User: The target is a maltose/galactoside acetyltransferase domain-containing protein from Mucorales.

Target sequence: MATTEKQKMLAGEHYFAYDEELNKDRGEATSKMAVLNAATTDNEQRLAAEALFGRVGTGCYVRPNFRCDYGYNIMLGDNVTINYDCVFLDCGKITIGDHTDLGPGVHVYAVTHPLNPDDRKTQLEQGKDVIIGEGCWIGGGAIICPGVTIGNGSTIGAGAVVTKDIPDNVLAVGNPAKVVKSVK

Starting minibinder, 66 residues: SERREELREMALAEYRLILEAFEDVDDEELVRLARDSLFGPDGKDGFLAKFGFSEEERARMRARFR

Predicted structure:
């Protein structure tokens, strides 16, 4: 059987985002997000998160209004907090380790488009995985760019734009984010 | 609203963390990058503005930030 656009997306290859299967998947994610964002009890939130995310550990807390593209490309460890109004563009995989806290309004962009304008007319996208380690604190309003890995135990200052990998156990701030000091 | 006040308190806590972290930083480029992230390069559209701090509040906070 021919390779599907969803298979291409999951493999990290260029894919056509307006493919019928992918459109359906984003529609399903929209419905699941609505349930998650309407949850009023811990049990409702847990069940809704399990239905939306590809993996969610125990003790996670996701505050409204969470937004994502697919949901199933998001892998949360144990005891992850996603505060108010976070946005995950999970065309690539987004992985968040145990005990990591995201401040409100954090945006994680695991997708890229061609820089060349003529190439963008093809409507092709490519997932670029984002990895946020365990024990991190991602400051409110931070933007995590495609393909970035944030090392374990690191703190990203509020409002930072993280364009490159961040090592373990540091504070990084600013746009573009720069390492300021070790926090260990 | 209650959510807006909560967001504002979170933003204030994060701002204080950066203030403390920068007490002993003498790299002026890092200080500028942090200041611009918090307040915007022209004082208008940084992190604090997005989280509901008034122009007057931001001006006072910026004056305290190196």
């Amino acid at each position: 059987m021919a390779t599907t656009e969803k298979q291409k997306m999951l493999a990290g290859e260029h894919y056509f985002a307006y493919d019928e299967e992918l459109n359906k998947d984003r529609g399903e994610a929209t419905s699941k997000m609505a349930v998650l964002n309407a949850a009023t009890t811990d049990n409702e939130q847990r069940l809704a998160a399990e239905a939306l995310f590809g993996r969610v550990g125990t003790g996670c807390y996701v505050r409204p209004n969470f937004r994502c593209d697919y949901g199933y490309n998001i892998m949360l460890g144990d005891n992850v907090t996603i505060n108010y109004d976070c946005v995950f563009l999970d065309c690539g995989k987004i992985t968040i380790g145990d005990h990591t806290d995201l401040g409100p309004g954090v945006h994680v962009y695991a997708v890229t488009h061609p820089l060349n304008p003529d190439d963008r007319k093809t409507q092709l996208e490519q997932g670029k995985d984002v990895i946020i380690g365990e024990g991190c604190w991602i400051g409110g309003g931070a933007i995590i760019c495609p393909g970035v890995t944030i090392g374990n135990g690191s703190t990203i200052g509020a409002g930072a734009v993280v364009t490159k990998d961040i090592p373990d156990n540091v504070l990084a701030v600013g746009n573009p984010a720069k390492v300021v000091k070790s926090v260990k | 609203s209650e959510r807006r006040e909560e967001l504002r308190e979170m933003a204030l806590a994060e701002y204080r963390l950066i203030l403390e972290a920068f007490e002993d930083v003498d790299d002026e480029e890092l200080v500028r990058l942090a200041r611009d992230s918090l307040f915007g390069p022209d004082g208008k559209d940084g992190f604090l503005a997005k989280f509901g701090f008034s122009e007057e509040e931001r001006a006072r906070m910026r004056a305290r930030f190196r």

Where does the binder sit?

Expert: It lies across strands and loops of the target. Binder helix 1 runs from target Arg63, Tyr84 and Asp85, past Pro104 and Trp137, to Lys181. Helix 2 meets target Gly159 and Lys178, while helix 3 lies near the glycine-rich loop around target Gly140. All structures and outcomes here are computed, not measured, and come from assessing the interface of predicted complexes.

User: What happens with leucine in place of Ala34, in binder helix 2?

Expert: The variant scores far below the starting design, which remains the running best. Ala34 only grazes target Val173, and with leucine the prediction finds no reliable placement for the binder. The space there may be too tight for much more than a methyl group.

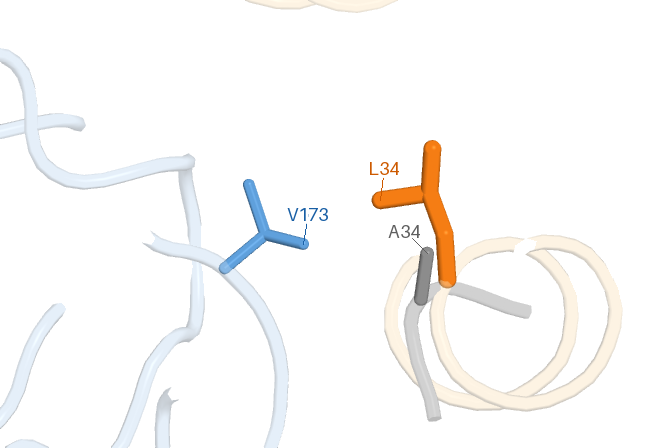
Leucine (orange) in place of binder Ala34 (gray), with target Val173 in blue. Dashes in these pictures mark polar contacts in a single prediction; the discussion ignores those that don't recur across predictions.

User: And lysine in place of its neighbour, Leu33?

Expert: This is a much poorer predicted binder than the start. Leu33 rests against target Lys178, whose long carbon stem can support a hydrophobic neighbour. With lysine the docking becomes uncertain, plausibly because a greasy contact gives way to repulsion between positive charges.

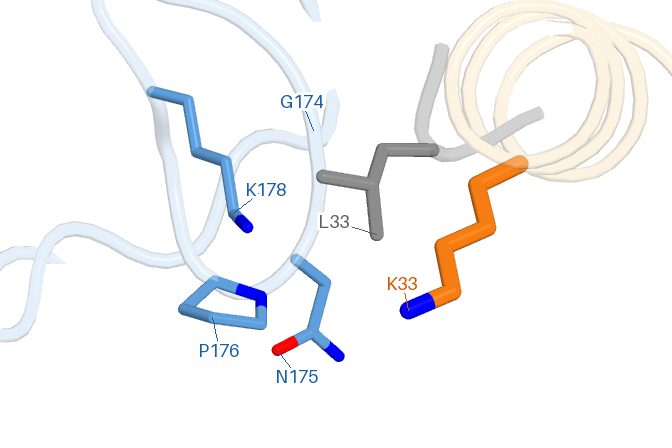
Lysine in place of binder Leu33, with target Gly174, Asn175, Pro176 and Lys178.

User: How does tryptophan in place of Leu7, in binder helix 1, fare?

Expert: It underperforms the start by a wide margin in silico. Leu7 nestles against target Tyr84 and Pro104, whereas the tryptophan variant has no dependable bound arrangement. Both side chains are hydrophobic, so the bulk and rigidity of the indole ring are the likely problem.

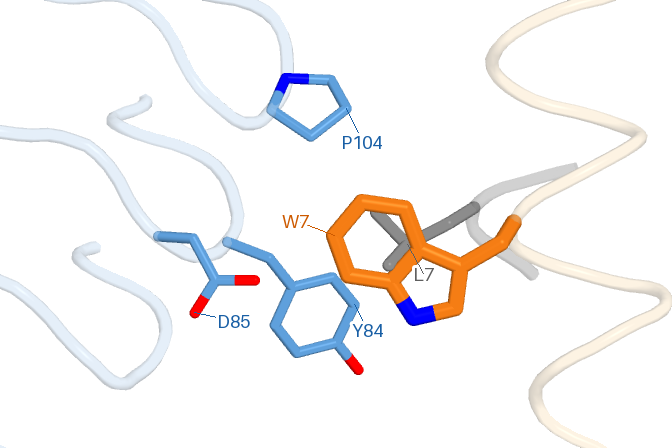
Tryptophan in place of binder Leu7, overlaid on the earlier design's pose, with target Tyr84, Asp85 and Pro104.

User: What about arginine in place of Glu14, further along that helix?

Expert: It scores far below the start. Glu14 lies against target Trp137, Gly139 and Ala158 and hydrogen bonds to the backbone of Gly140. Arginine is longer, oppositely charged and unable to accept a hydrogen bond as a carboxylate does, which may be why no convincing complex emerges.

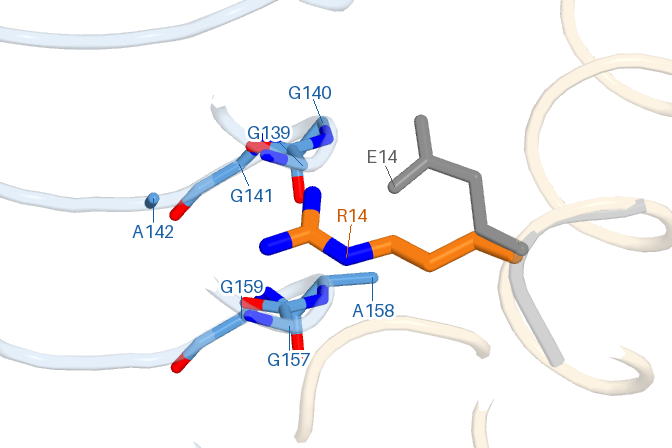
Arginine in place of binder Glu14, overlaid on the earlier design's pose, with target Gly139, Gly140 and Ala158 among the residues drawn.

User: What does methionine in place of Leu17, also in helix 1, do?

Expert: It gives a better predicted binder and becomes the running best, so Met17 is carried forward. Both side chains lean on target Trp137, and elsewhere binder Ser37 loses its close contact with target Gly174. Those contacts do not explain the gain, though a flexible, sulfur-containing chain may fit the aromatic ring more comfortably.

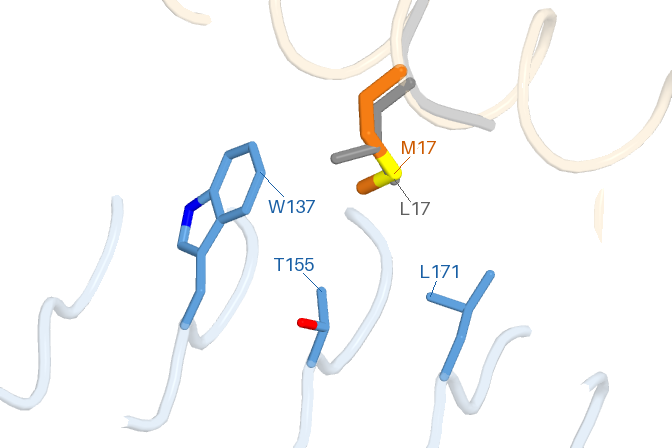
Methionine in place of binder Leu17, with target Trp137, Thr155 and Leu171.

User: On that background, what comes of glutamate in place of Ser37, in binder helix 2?

Expert: The variant scores far below the running best. Ser37 sits lightly against the target loops at Ala158, Gly159 and Ala160, and at Gly174 and Asn175. With glutamate the binder's position is unresolved, suggesting that a longer, charged side chain is hard to accommodate so near the target backbone.

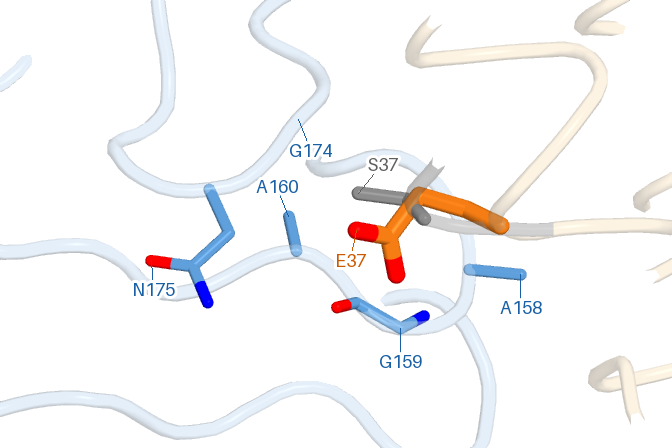
Glutamate in place of binder Ser37, with target Ala158, Gly159, Ala160, Gly174 and Asn175.

User: And methionine in place of binder Ala34?

Expert: It heavily underperforms the running best in silico. Alanine's faint contact with target Val173 gives way to a complex that cannot be modelled with confidence. Flexible methionine fares like branched leucine, which strengthens the inference that size is the limit here.

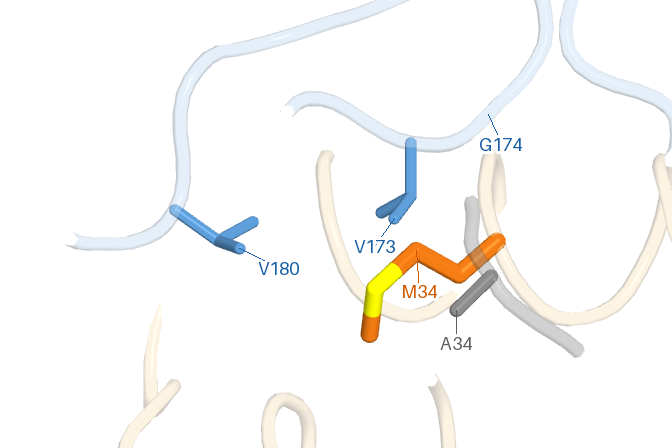
Methionine in place of binder Ala34, with target Val173, Gly174 and Val180.

User: How about arginine in place of Leu38, in the same helix?

Expert: That is a far poorer predicted binder than the running best. Leu38 has no consistent contact with the target, yet the arginine variant lacks a reliable docking, so lost contacts cannot explain it. Leucine may help hold the binder's helices together, a job that suits a charged group badly.

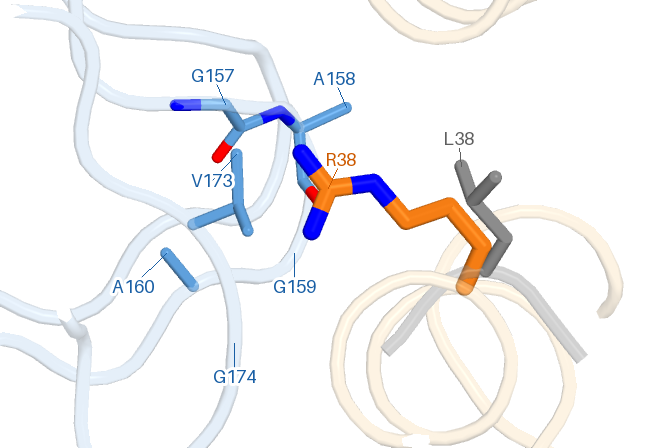
Arginine in place of binder Leu38, overlaid on the earlier design's pose, with target Gly157 to Ala160, Val173 and Gly174.

User: What is the effect of asparagine in place of Asp24, in the loop after binder helix 1?

Expert: The variant scores far below the running best. Asp24 forms a salt bridge with target Lys181, and with asparagine the binding mode is in doubt. Since the mutation keeps nearly the same shape, the negative charge is probably what matters.

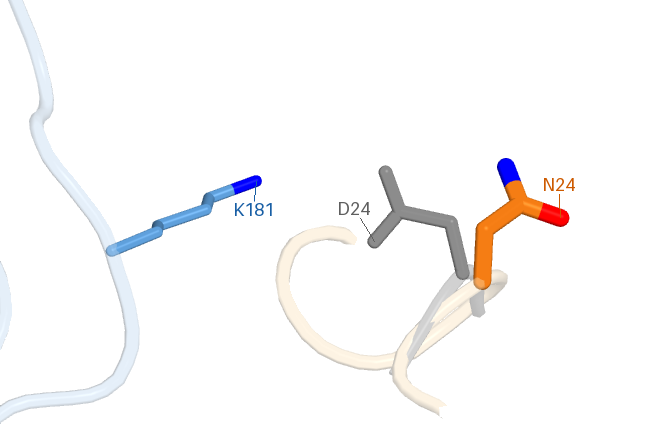
Asparagine in place of binder Asp24, with target Lys181.

User: And histidine in place of Met10, in binder helix 1?

Expert: It scores about level with the running best and is not carried forward. Met10 lies against target Asn83, Tyr84 and Pro104. Histidine keeps the contacts with Asn83 and Pro104 and adds a hydrogen bond to Asn83, but gives up Tyr84. The polar gain may roughly offset the lost packing.

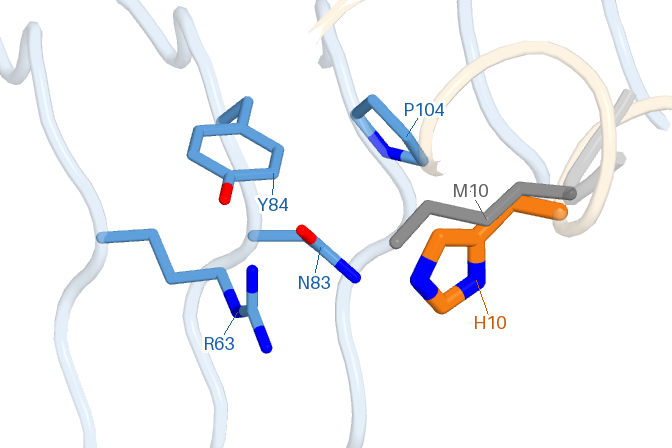
Histidine in place of binder Met10, with target Arg63, Asn83, Tyr84 and Pro104.

User: What happens with isoleucine in place of binder Ser37?

Expert: It is a much poorer predicted binder than the running best. Serine skims the target loops around Gly159 and Gly174, while isoleucine leaves the binder without a trustworthy placement. A charged and a hydrophobic replacement both do badly, so the position seems to need a small side chain, perhaps with a hydroxyl.

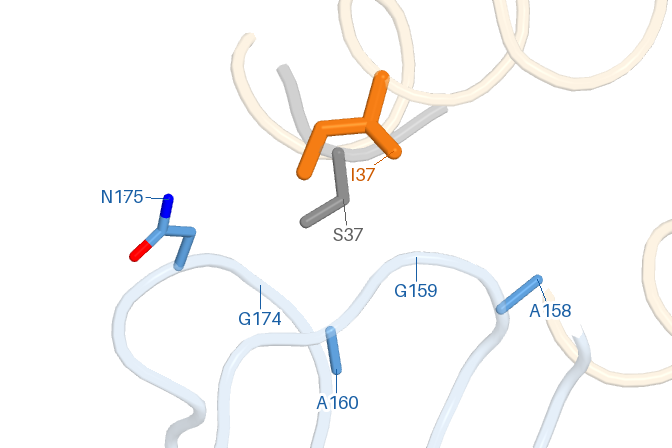
Isoleucine in place of binder Ser37, with target Ala158, Gly159, Ala160, Gly174 and Asn175.

User: How does tyrosine in place of binder Leu38 compare?

Expert: It underperforms the running best in silico, though less severely than arginine does. Leucine has no lasting target contact to lose, and the tyrosine variant's docking is uncertain, so the cause is unclear. A large ring may preserve some hydrophobic character while fitting the space poorly.

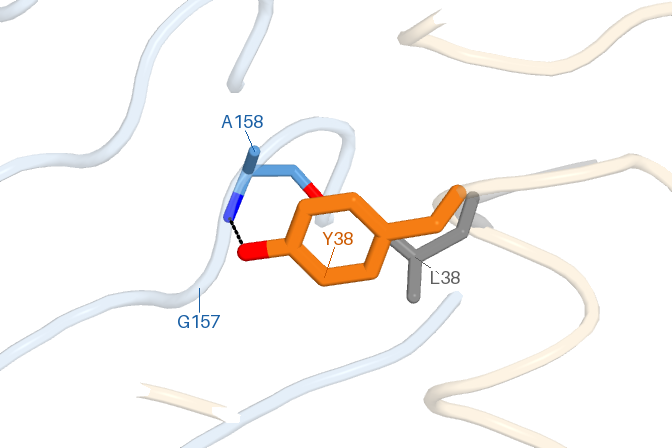
Tyrosine in place of binder Leu38, with target Gly157 and Ala158.

User: What about methionine in place of Phe51, in binder helix 3?

Expert: This variant scores far above the running best and replaces it, carrying Met17 and Met51 forward. Phe51 presses against target Pro104, whereas methionine only brushes it, and binder Ser37 now sits closely against target Gly159. A lighter contact does not by itself explain the gain. One possibility is that removing the rigid ring lets helix 2 settle better onto the target.

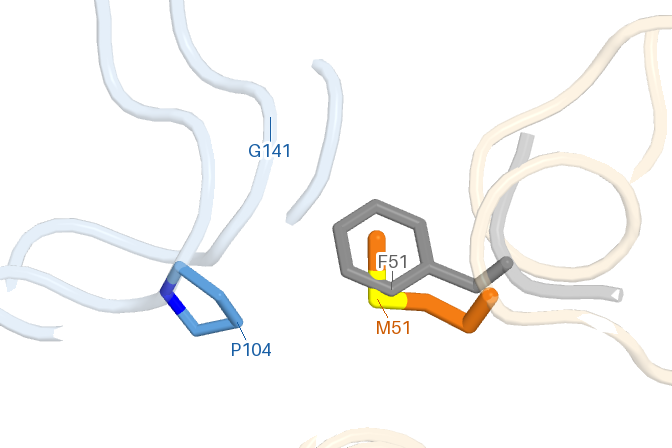
Methionine in place of binder Phe51, with target Pro104 and Gly141.

User: And leucine in place of Ile18, in binder helix 1?

Expert: It outperforms the running best in silico, so Leu18 is kept alongside both methionines. Ile18 just reaches target Gly157 and Ala158, while leucine makes firm contact with Gly157 and Leu171. Binder Met17, which touches target Leu171 in the preceding design, gives up that contact. Moving the branch point away from the backbone probably helps the side chain fill this patch, and leucine generally suits helices better too.

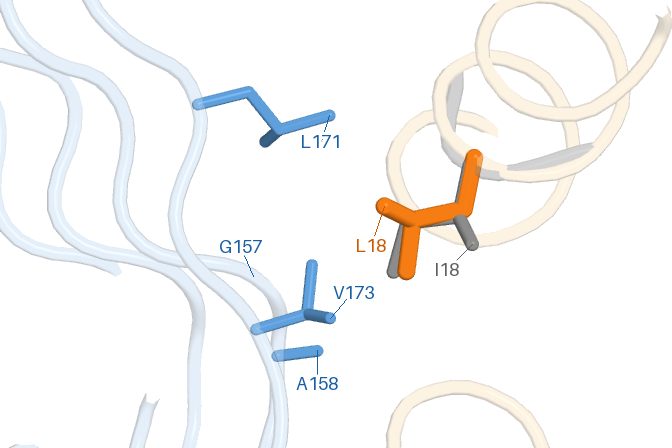
Leucine in place of binder Ile18, with target Gly157, Ala158, Leu171 and Val173.

User: What does valine in place of binder Leu38 do?

Expert: It scores far below the new running best. Leucine and valine both make only glancing contact with target Ala158 here, but the hydrogen bond from binder Ser37 moves from the backbone of target Gly159 to that of Ala158. The shorter, beta-branched valine may shift how helix 2 sits. Together with arginine and tyrosine, this suggests that leucine's particular shape matters as well as its hydrophobicity.

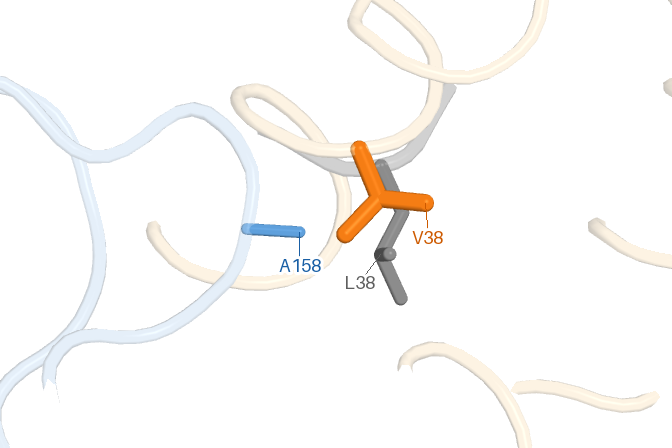
Valine in place of binder Leu38, with target Ala158.

User: How does glycine in place of Arg3, near the start of binder helix 1, fare?

Expert: It is a far poorer predicted binder than the running best. Arg3 lies along target Tyr84 and forms a salt bridge with Asp85, while glycine keeps no persistent contact with the target. Losing those interactions probably loosens this end of the interface, and glycine may also fray the helix.

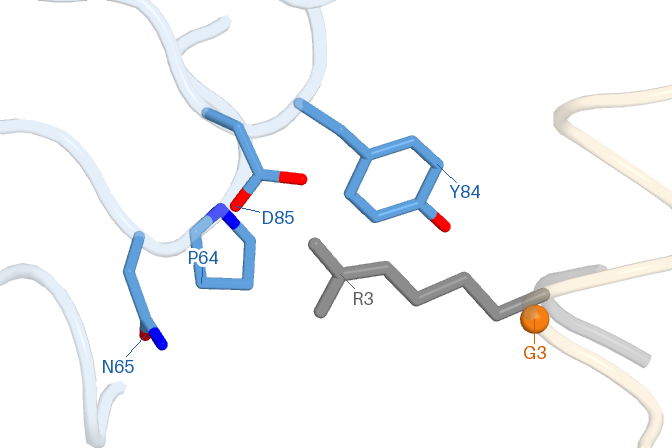
Glycine in place of binder Arg3, with target Pro64, Asn65, Tyr84 and Asp85.

User: And glutamine in place of Phe47, in binder helix 3?

Expert: It underperforms the running best by a large margin in silico. Phe47 covers target Gly140, Gly141 and Ala158, and the glutamine variant has no well-defined bound position. Glycines leave the backbone exposed as a flat surface, which an aromatic ring likely covers better than a flexible polar chain can.

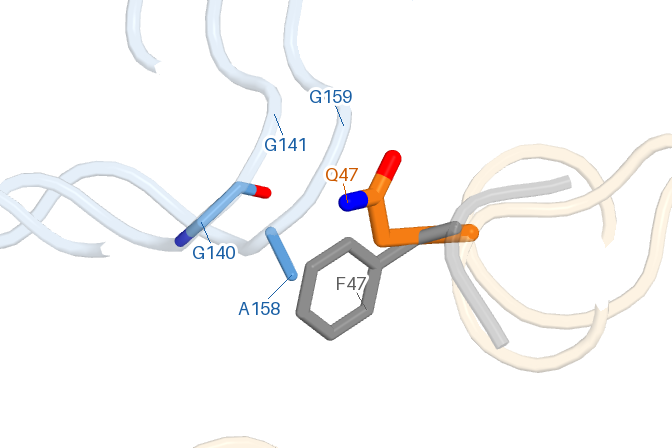
Glutamine in place of binder Phe47, with target Gly140, Gly141, Ala158 and Gly159.

User: Which variant ranks highest overall?

Expert: The one with methionine in place of Leu17, leucine in place of Ile18 and methionine in place of Phe51. It scores far above the start, and its interface is predicted with confidence.

Its sequence: SERREELREMALAEYRMLLEAFEDVDDEELVRLARDSLFGPDGKDGFLAKMGFSEEERARMRARFR

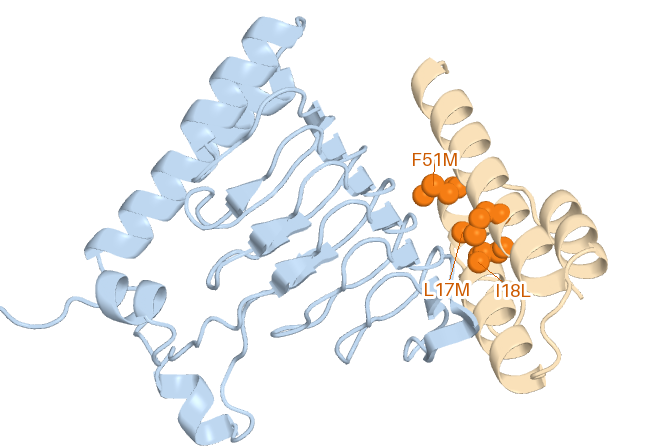
The whole final complex, with the target in pale blue, the binder in pale orange and the side chains that differ from the start as orange spheres.

User: What does this target want from a binder?

Expert: The predictions favor a closely fitted, largely hydrophobic interface with complementary charges at its ends. At one end, binder Arg3 and Glu6 pair with target Asp85 and Arg63, although no variant probes Glu6. At the other, binder Asp24 pairs with target Lys181. Between them, binder Glu14 supplies a hydrogen bond acceptor for the backbone of target Gly140.

For packing, they favor leucine at binder position 7 against target Tyr84 and Pro104, methionine at 17 against target Trp137, leucine at 18 against target Gly157 and Leu171, leucine at 33 beside target Lys178, and phenylalanine at 47 over the target's glycine-rich loop. Binder position 10 accepts methionine or histidine, and position 51 does much better with methionine than with phenylalanine despite touching the target less.

In binder helix 2, the predictions favor keeping Ala34 and Ser37 small and retaining Leu38, even though it hardly meets the target. They disfavor extra bulk at binder positions 7, 34 and 37, positive charge at 14, 33 and 38, a polar amide at 47, and the removal of the salt bridges at 3 and 24.